Scientist: How does a nanobody grip a patch of glycine-rich loops, where small polar side chains sit beside acidic and greasy ones? That is the problem posed by this membrane protein from Mycolicibacterium wolinskyi, shown here perhaps as a single domain.

Target: MPAVLAVGTPTAAAKNGDTHVTGQGIEQTIDCNNSTLFVNGTGNQVNALGTCWAVTVQGSSNVVIADNVVNDITVYGWDQTVFFKNGAPVLVDRGRELGMTNRLDRVPA

Starting nanobody, numbered sequentially rather than by an antibody scheme: EVQLVESGGGLVQTGDSLRLSCAASGSDISNHEMAWFRQAPGKQRELVARVLSDGGTKYADFAKVRFTISRDTAKQTVYLQMSSLRPEDTAVYYCAVEIGGPFYWGQGTQVTVSS

Co-folded model of the target and the binder:
């Protein structure tokens, strides 16, 4: 289950496990530590340092900026923004088949 | 489990107005994002309007002038007021709510606009 209340857990599971940011309007910086970042909810902003194996975002209006993503970036919902600076992840926008708009782009390091 | 039931659709003429309702039960929708979508035959479902968790609203370009989304939290109902209807507005209209990441959908209500 990806649902974790991220308020008050800025470094949860950064070392050895997946990190879950779940809520509304949460702003966090985390270290992906070669694991998967899950962001669920509305209006969350997450800076993902280090290397993420994957980034999965579900909900609306979430923003993720990741240093490096290896395997994939997958989004569900709308108005999501995922920027990555390094890596060659597969970009999967599951909102598109429902007419939802998301932005998944490489940006300068 | 949240359930959404749309109503208010029907057959109308070009230029008419129509108000759709989306009644929610099983979960409190007061601070969750909700939206109306529509799907015409043979096309992908497309966003019409959103009401945000803080009460703000956003609209697709085609809907900005003619449609208004609103929410009555006491009644747990979201509305779509449609005016100046055109044949291209013919579609099944669906409401949706985002709760904790996942989206939940109603069954849809048919709007048919004749010339």
């Amino acid at each position: 289950m990806p649902a974790v209340l991220a308020v008050g857990t800025p470094t949860a599971a950064a070392k050895n496990g997946d990190t879950h940011v779940t809520g509304q309007g949460i702003e966090q910086t985390i270290d992906c530590n070669n694991s998967t970042l899950f962001v669920n909810g509305t209006g969350n902003q997450v800076n993902a340092l280090g290397t993420c194996w994957a980034v999965t975002v579900q909900g609306s209006s979430n923003v993720v900026i990741a240093d490096n993503v290896v395997n994939d970036i997958t989004v569900y919902g709308w108005d999501q923004t995922v920027f990555f600076k390094n890596g060659a992840p597969v970009l999967v926008d599951r909102g598109r088949e429902l007419g939802m708009t998301n932005r998944l782009d490489r940006v300068p390091a | 489990e949240v359930q959404l039931v749309e109503s208010g659709g029907g057959l109308v003429q070009t230029g008419d107005s129509l108000r759709l309702s989306c009644a929610a039960s099983g979960s409190d929708i007061s601070n969750h994002e909700m939206a109306w979508f529509r799907q015409a035959p043979g096309k992908q479902r497309e966003l019409v309007a959103r009401v945000l968790s803080d009460g703000g609203t956003k609209y697709a370009d085609f809907a900005k002038v003619r449609f208004t989304i609103s929410r009555d939290t006491a009644k747990q109902t979201v509305y779509l007021q449609m005016s100046s209807l055109r044949p291209e507005d013919t579609a099944v209209y669906y409401c949706a709510v985002e709760i904790g990441g996942p989206f939940y959908w109603g069954q849809g209500t048919q709007v048919t606009v004749s010339s």

Colleague: Every structure and binding effect we discuss is computed, not measured. In the starting model, the binder's CDR1, CDR2 and framework gather around target Trp78, while CDR3 lies along target Gly41, Thr42, Gln58 and Gly59.

Scientist: Each design builds on the best so far, the incumbent. What does E98A do?

Colleague: The modelled interaction gets much weaker. Binder Glu98, in CDR3, hydrogen-bonds to target Thr42 and rests against Gly41 and Gly59. Alanine has neither that reach nor a polar tip, which probably explains why no reliable complex emerges.

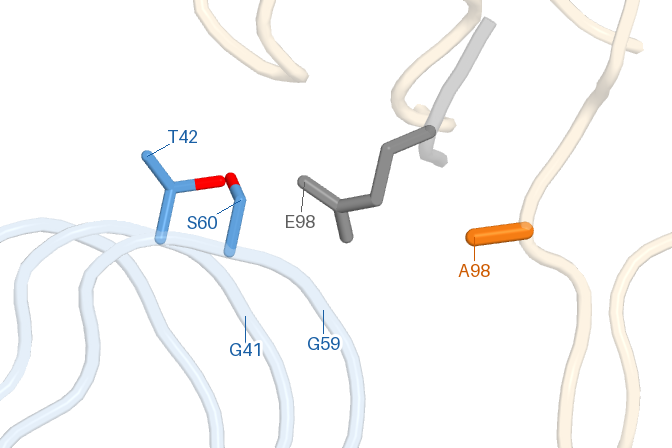
E98A near target Gly41, Thr42, Gly59 and Ser60, with the old side chain gray, the new orange and target residues blue. The close-ups each come from a single predicted structure, whose polar contacts are dashed; a bond that most other predictions lack is treated as absent in the text.

Scientist: And H32K/L52K?

Colleague: It is predicted to bind better and becomes the incumbent. In CDR1, His32 grazes target Gln24, while Lys32 has no lasting contact. In CDR2, Lys52 brushes target Asp79, which Leu52 does not, so charge attraction may help. Binder Phe37 gains target Leu98, but binder Asn31 and Glu33 lose hydrogen bonds to Gln24 and Ser60, and Trp105 leaves target Met100. Neither lysine can take the credit alone.

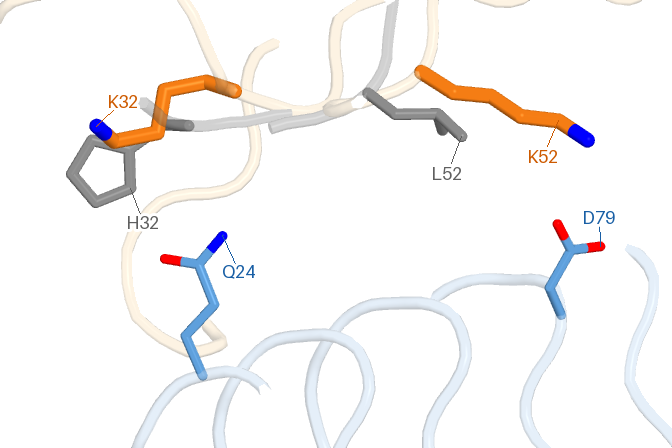
H32K/L52K with target Gln24 and Asp79.

Scientist: What about K52P?

Colleague: Predicted binding is far worse, with no dependable pose. Losing a faint touch on target Asp79 seems too little to explain that, since leucine manages without it. Proline may distort the CDR2 backbone.

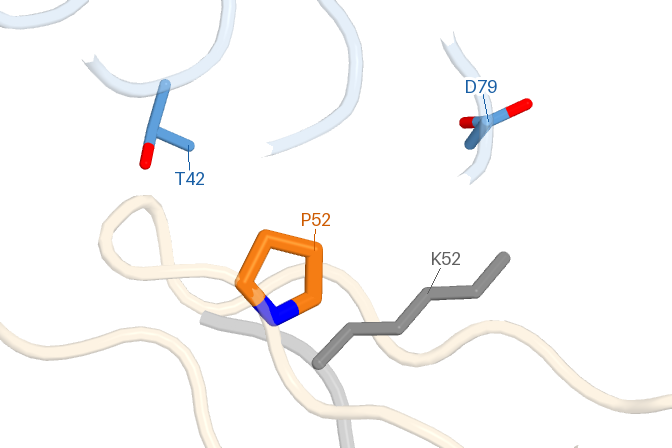
K52P with target Thr42 and Asp79.

Scientist: How does S53R/E98R/G101A fare?

Colleague: The modelled interaction weakens sharply, and the binder cannot be placed reliably. In the incumbent, Glu98 hydrogen-bonds to target Thr42 and Ser60, and arginine reverses its charge. That is a likely cause, though enlarging CDR2's Ser53, near target Thr42, or CDR3's Gly101, near Gly59, could also crowd the interface.

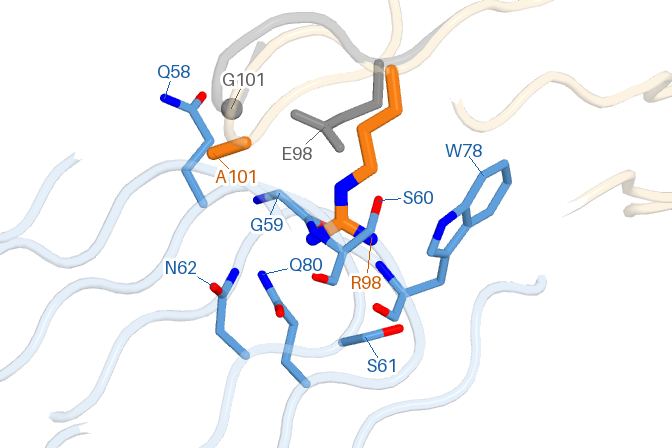
E98R and G101A laid onto the earlier pose, with target Gln58, Gly59, Ser60 and Trp78.

Scientist: And M34L/G100Q?

Colleague: Predicted binding is about the same, so the incumbent stays. CDR1 position 34 only skims target Trp78 with either side chain. In CDR3, Gln100 lies against target Thr22, where glycine just brushes Asn40 and Gly41, and binder Glu98 gains contact with Gly41. Added contact need not bring a gain.

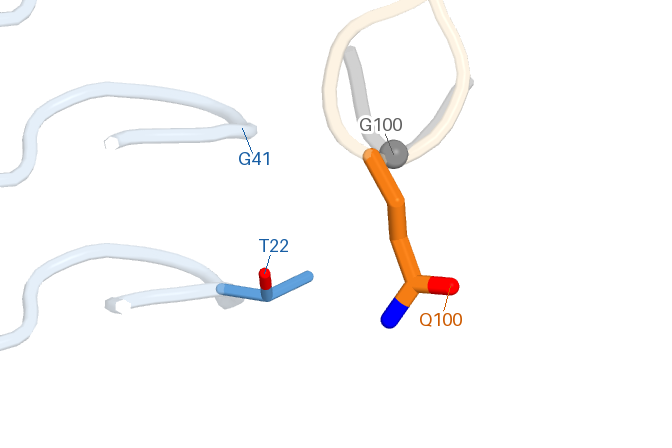
G100Q with target Thr22 and Gly41.

Scientist: What happens with K32N?

Colleague: It is predicted to bind much worse, and no convincing complex forms. The contacts don't explain this, because binder Lys32 has no persistent partner on the target. An effect on CDR1's shape is possible.

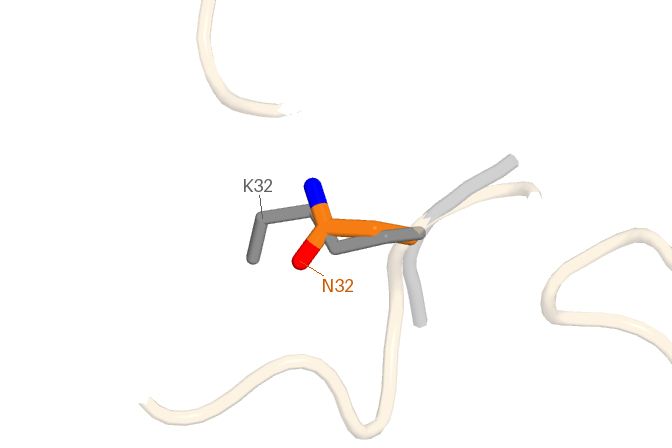
K32N laid onto the earlier pose, with no target residue close enough to draw.

Scientist: Take E33D/A35G/K58T.

Colleague: The modelled interaction gets stronger, making this the incumbent. In CDR1, Asp33 keeps glutamate's packing against target Ser60 and Trp78 and hydrogen-bonds to Trp78, while Gly35 largely gives up alanine's contact with that ring. In CDR2, Thr58 drops lysine's faint touch on Asp79. Binder Leu47 now meets Trp78, and Arg50 gains a hydrogen bond to target Ser61. Removing a methyl at 35 may let the ring settle differently, but these mutations come together.

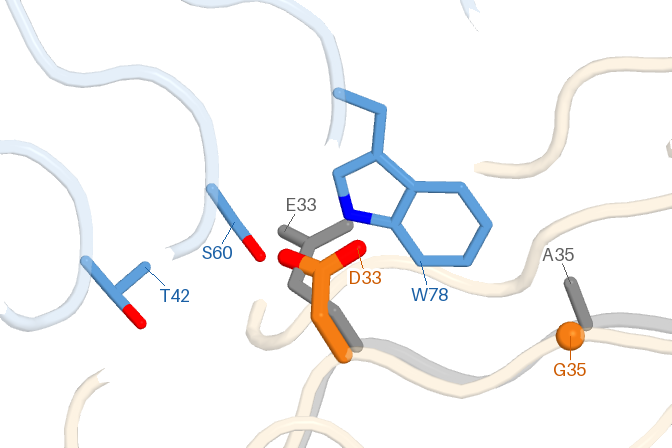
E33D and A35G with target Thr42, Ser60 and Trp78.

Scientist: And E98D?

Colleague: Much worse binding is predicted, without a trustworthy pose. Aspartate keeps the charge but is one carbon shorter, so it presumably cannot reach target Thr42 and Ser60 as glutamate does from CDR3.

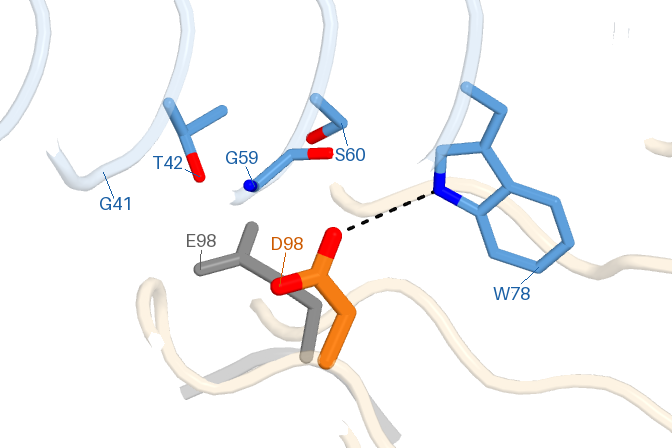
E98D with target Gly41, Thr42, Gly59, Ser60 and Trp78.

Scientist: What does N31Y/S53L give?

Colleague: A far weaker modelled interaction. In CDR1, Tyr31 grazes target Gln24 just as asparagine does. In CDR2, Leu53 presses on target Thr42, which serine only brushes. A greasy group beside that hydrogen-bonding partner of binder Glu98 may be unwelcome, but the tyrosine could equally be responsible.

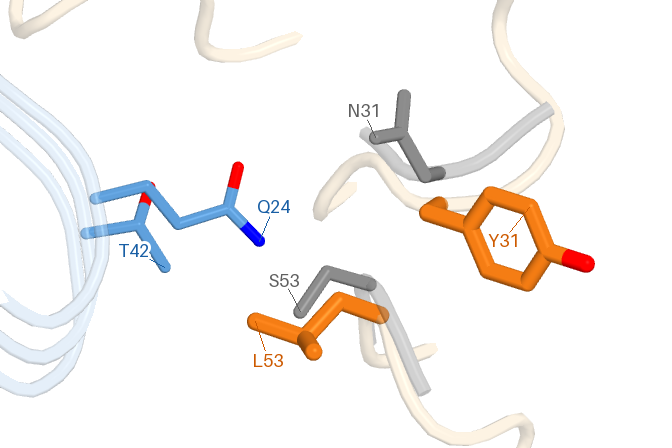
N31Y/S53L with target Gln24 and Thr42.

Scientist: What about the reversal D33E?

Colleague: It is predicted to bind better and takes over as incumbent. Both acids lie against target Ser60 and Trp78 and hydrogen-bond to Trp78, so the contacts don't explain the gain, though the longer side chain may allow easier geometry. This suggests the earlier improvement comes from A35G, K58T or both.

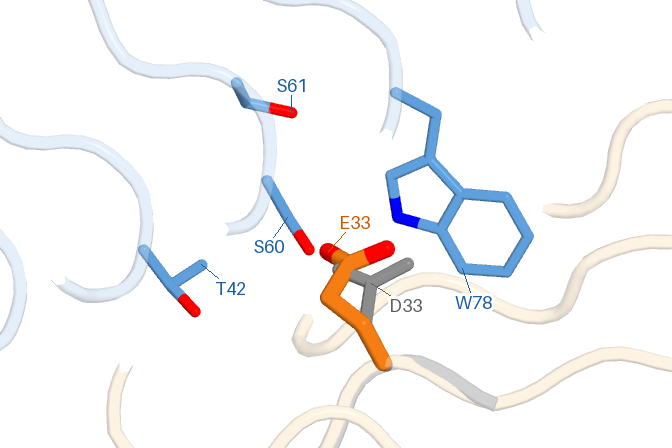
D33E with target Thr42, Ser60, Ser61 and Trp78.

Scientist: And N31Y/G101K?

Colleague: The modelled interaction gets much weaker, leaving no credible pose. Binder Gly101 sits close to target Gly41, Gln58 and Gly59, where lysine may not fit. But Tyr31, replacing an asparagine at the rim by target Gln24, now appears in another poor design, so it remains a suspect too.

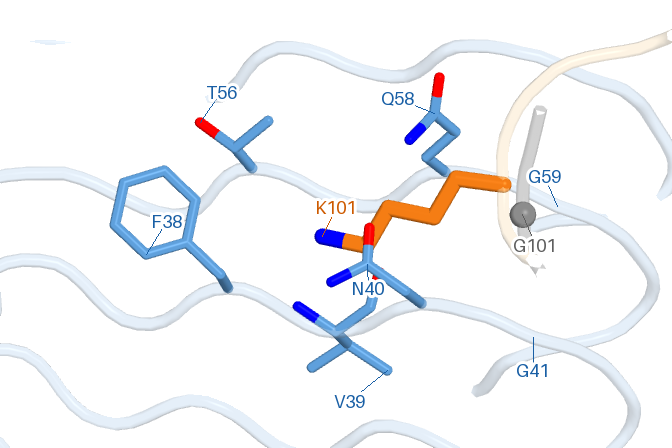
G101K laid onto the earlier pose, with target Asn40, Gly41, Gln58 and Gly59.

Scientist: How about N31D/G100D?

Colleague: Predicted binding is essentially unchanged, and the incumbent remains. Binder Asp31 loses asparagine's slight touch on target Gln24, and Asp100 skirts Thr22, Asn40 and Gly41 as glycine does. These peripheral positions seem to tolerate acids without profiting from them.

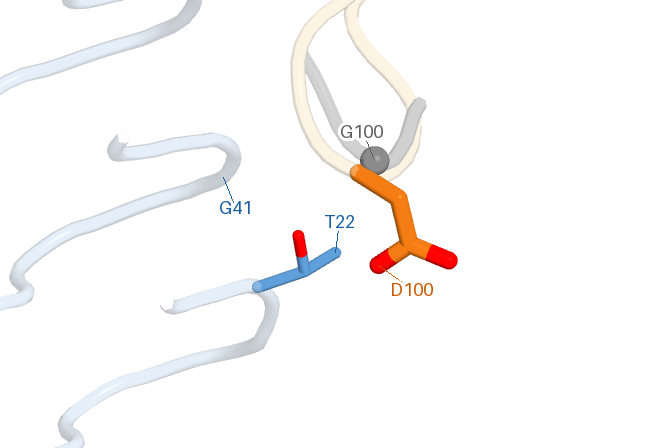
G100D with target Thr22 and Gly41.

Scientist: What comes of E33Q/G35S/R50S?

Colleague: It is predicted to bind far worse, with no reliable placement. Arg50, in CDR2, lies against target Trp78, hydrogen-bonds to Ser61 and forms a salt bridge with Asp79, a combination serine cannot supply. Gln33 also removes a charge beside Trp78, and Ser35 adds bulk there, so the cause may be shared.

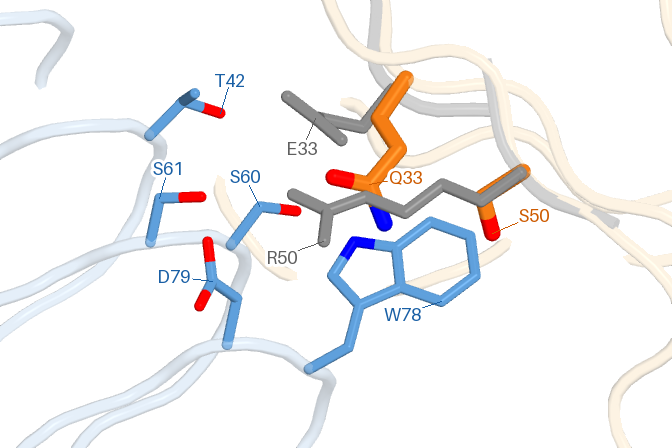
E33Q and R50S laid onto the earlier pose, with target Ser60, Ser61, Trp78 and Asp79.

Scientist: And R50Y/E98S/F103T?

Colleague: The modelled interaction is greatly weakened, and the pose is uncertain. Tyr50 cannot form a salt bridge with target Asp79, and Ser98 is probably too short for Thr42 and Ser60. In CDR3, threonine replaces Phe103, whose ring covers target Gly59, Gly77, Trp78 and Met100. Any of these losses might suffice.

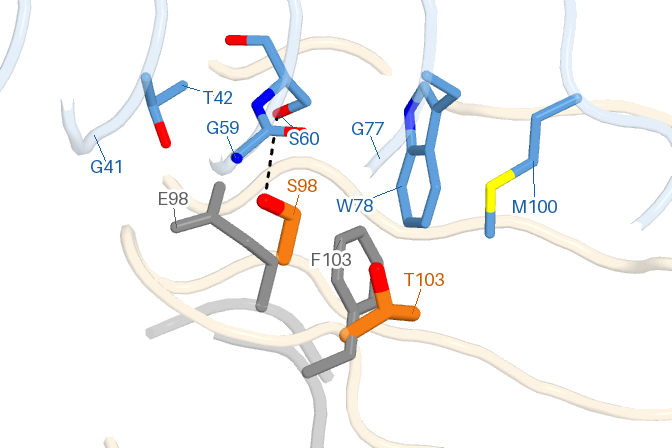
E98S and F103T with target Thr42, Gly59, Ser60, Trp78 and Met100.

Scientist: What does E98Q/G100H do?

Colleague: Predicted binding becomes much worse. Binder Gln98 still rests on target Gly59 but loses the hydrogen bonds to Thr42 and Ser60. His100 grazes target Gln58 instead of glycine's neighbours, and binder Phe103 slips off Gly59. Glutamine has glutamate's length, so the charge seems to matter too, although histidine may contribute.

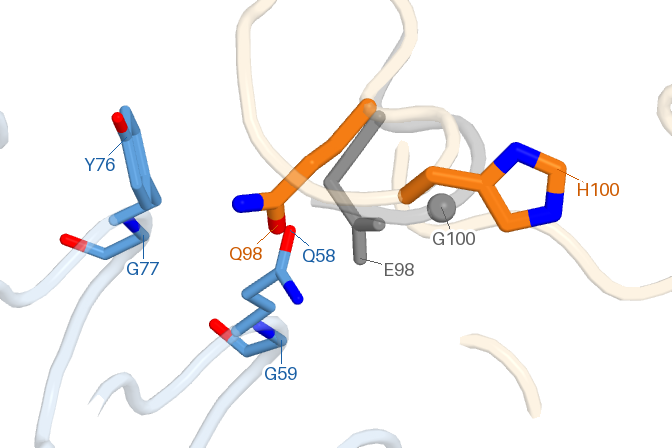
E98Q/G100H, with the old binder laid onto the new pose, beside target Gln58, Gly59, Tyr76 and Gly77.

Scientist: And M34L/R50F?

Colleague: The modelled interaction weakens greatly, and no pose is convincing. Binder Leu34, at the edge of target Trp78, appears earlier in a neutral design, which points toward Phe50. Its ring could lie against Trp78 but cannot replace arginine's polar bonds to Ser61 and Asp79.

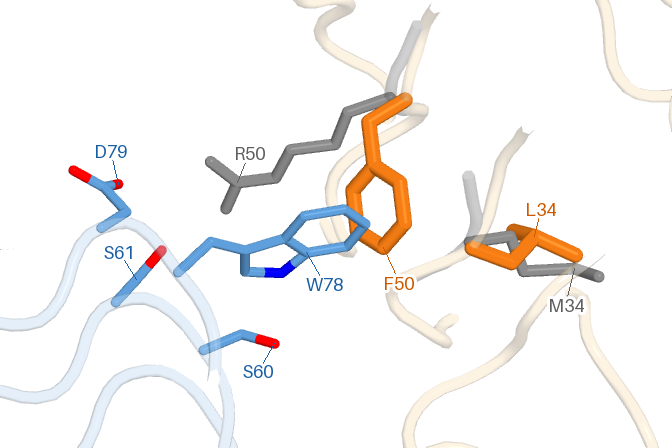
M34L/R50F laid onto the earlier pose, with target Ser60, Ser61, Trp78 and Asp79.

Scientist: What about P102N/F103W?

Colleague: It is predicted to bind much worse, lacking a dependable complex. Binder Pro102 leans on target Gln58 and probably stiffens CDR3, which asparagine would loosen. Tryptophan may be too large for Phe103's place between target Gly59, Gly77, Trp78 and Met100. The effects cannot be separated.

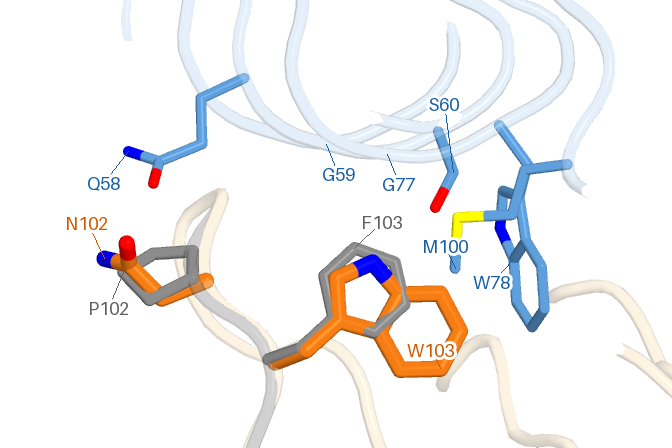
P102N/F103W laid onto the earlier pose, with target Gln58, Gly59, Gly77, Trp78 and Met100.

Scientist: And N31L/M34F/G100N?

Colleague: The modelled interaction gets far weaker, though the contacts hardly change. Binder Leu31 loses a light touch on target Gln24, Asn100 adds one, and Phe34 skims Trp78 as methionine does. Position 34 usually points into a nanobody's core, so a rigid ring might disturb CDR1, but that is conjecture.

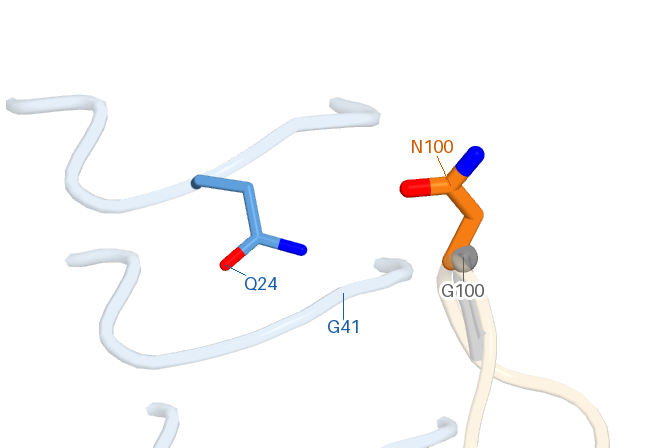
G100N with target Gln24 and Gly41.

Scientist: Which design is best overall?

Colleague: The one carrying H32K/A35G/L52K/K58T, with Glu33 restored. It is predicted to bind far better than the start, with a confidently modelled interface.

Its sequence: EVQLVESGGGLVQTGDSLRLSCAASGSDISNKEMGWFRQAPGKQRELVARVKSDGGTTYADFAKVRFTISRDTAKQTVYLQMSSLRPEDTAVYYCAVEIGGPFYWGQGTQVTVSS

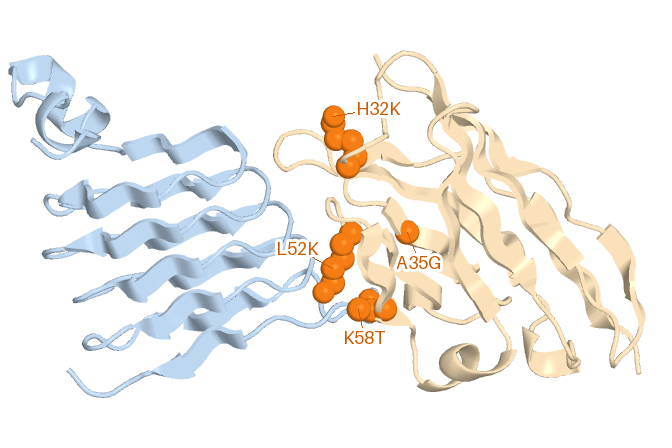
The final complex, with the target pale blue, the binder pale orange and side chains that differ from the start as orange spheres.

Scientist: So what does this target want from a binder?

Colleague: The predictions favor surrounding target Trp78 with binder Glu33, Phe37, Leu47, Arg50 and Phe103. Glutamate is preferred to aspartate at 33, and arginine at 50 also engages target Ser61 and Asp79. Position 98 appears to need a full-length acid for target Thr42 and Ser60, while Pro102 rests on Gln58. The framework covers the greasy patch: Phe37 joins Phe103 on target Met100, and Arg45 and Trp105 meet target Leu98, to which Leu47 makes a backbone hydrogen bond.

Away from those main contacts, the predictions favor lysines at binder 32 and 52, and Gly35 with Thr58, each as a pair. They argue against replacing Glu98, or placing proline at 52 or asparagine at 32. Less certainly, since these mutations come in groups, they discourage replacing Arg50, Pro102 or Phe103, enlarging Ser53 or Gly101, and putting bulky hydrophobic side chains at 31 or an aromatic ring at 34.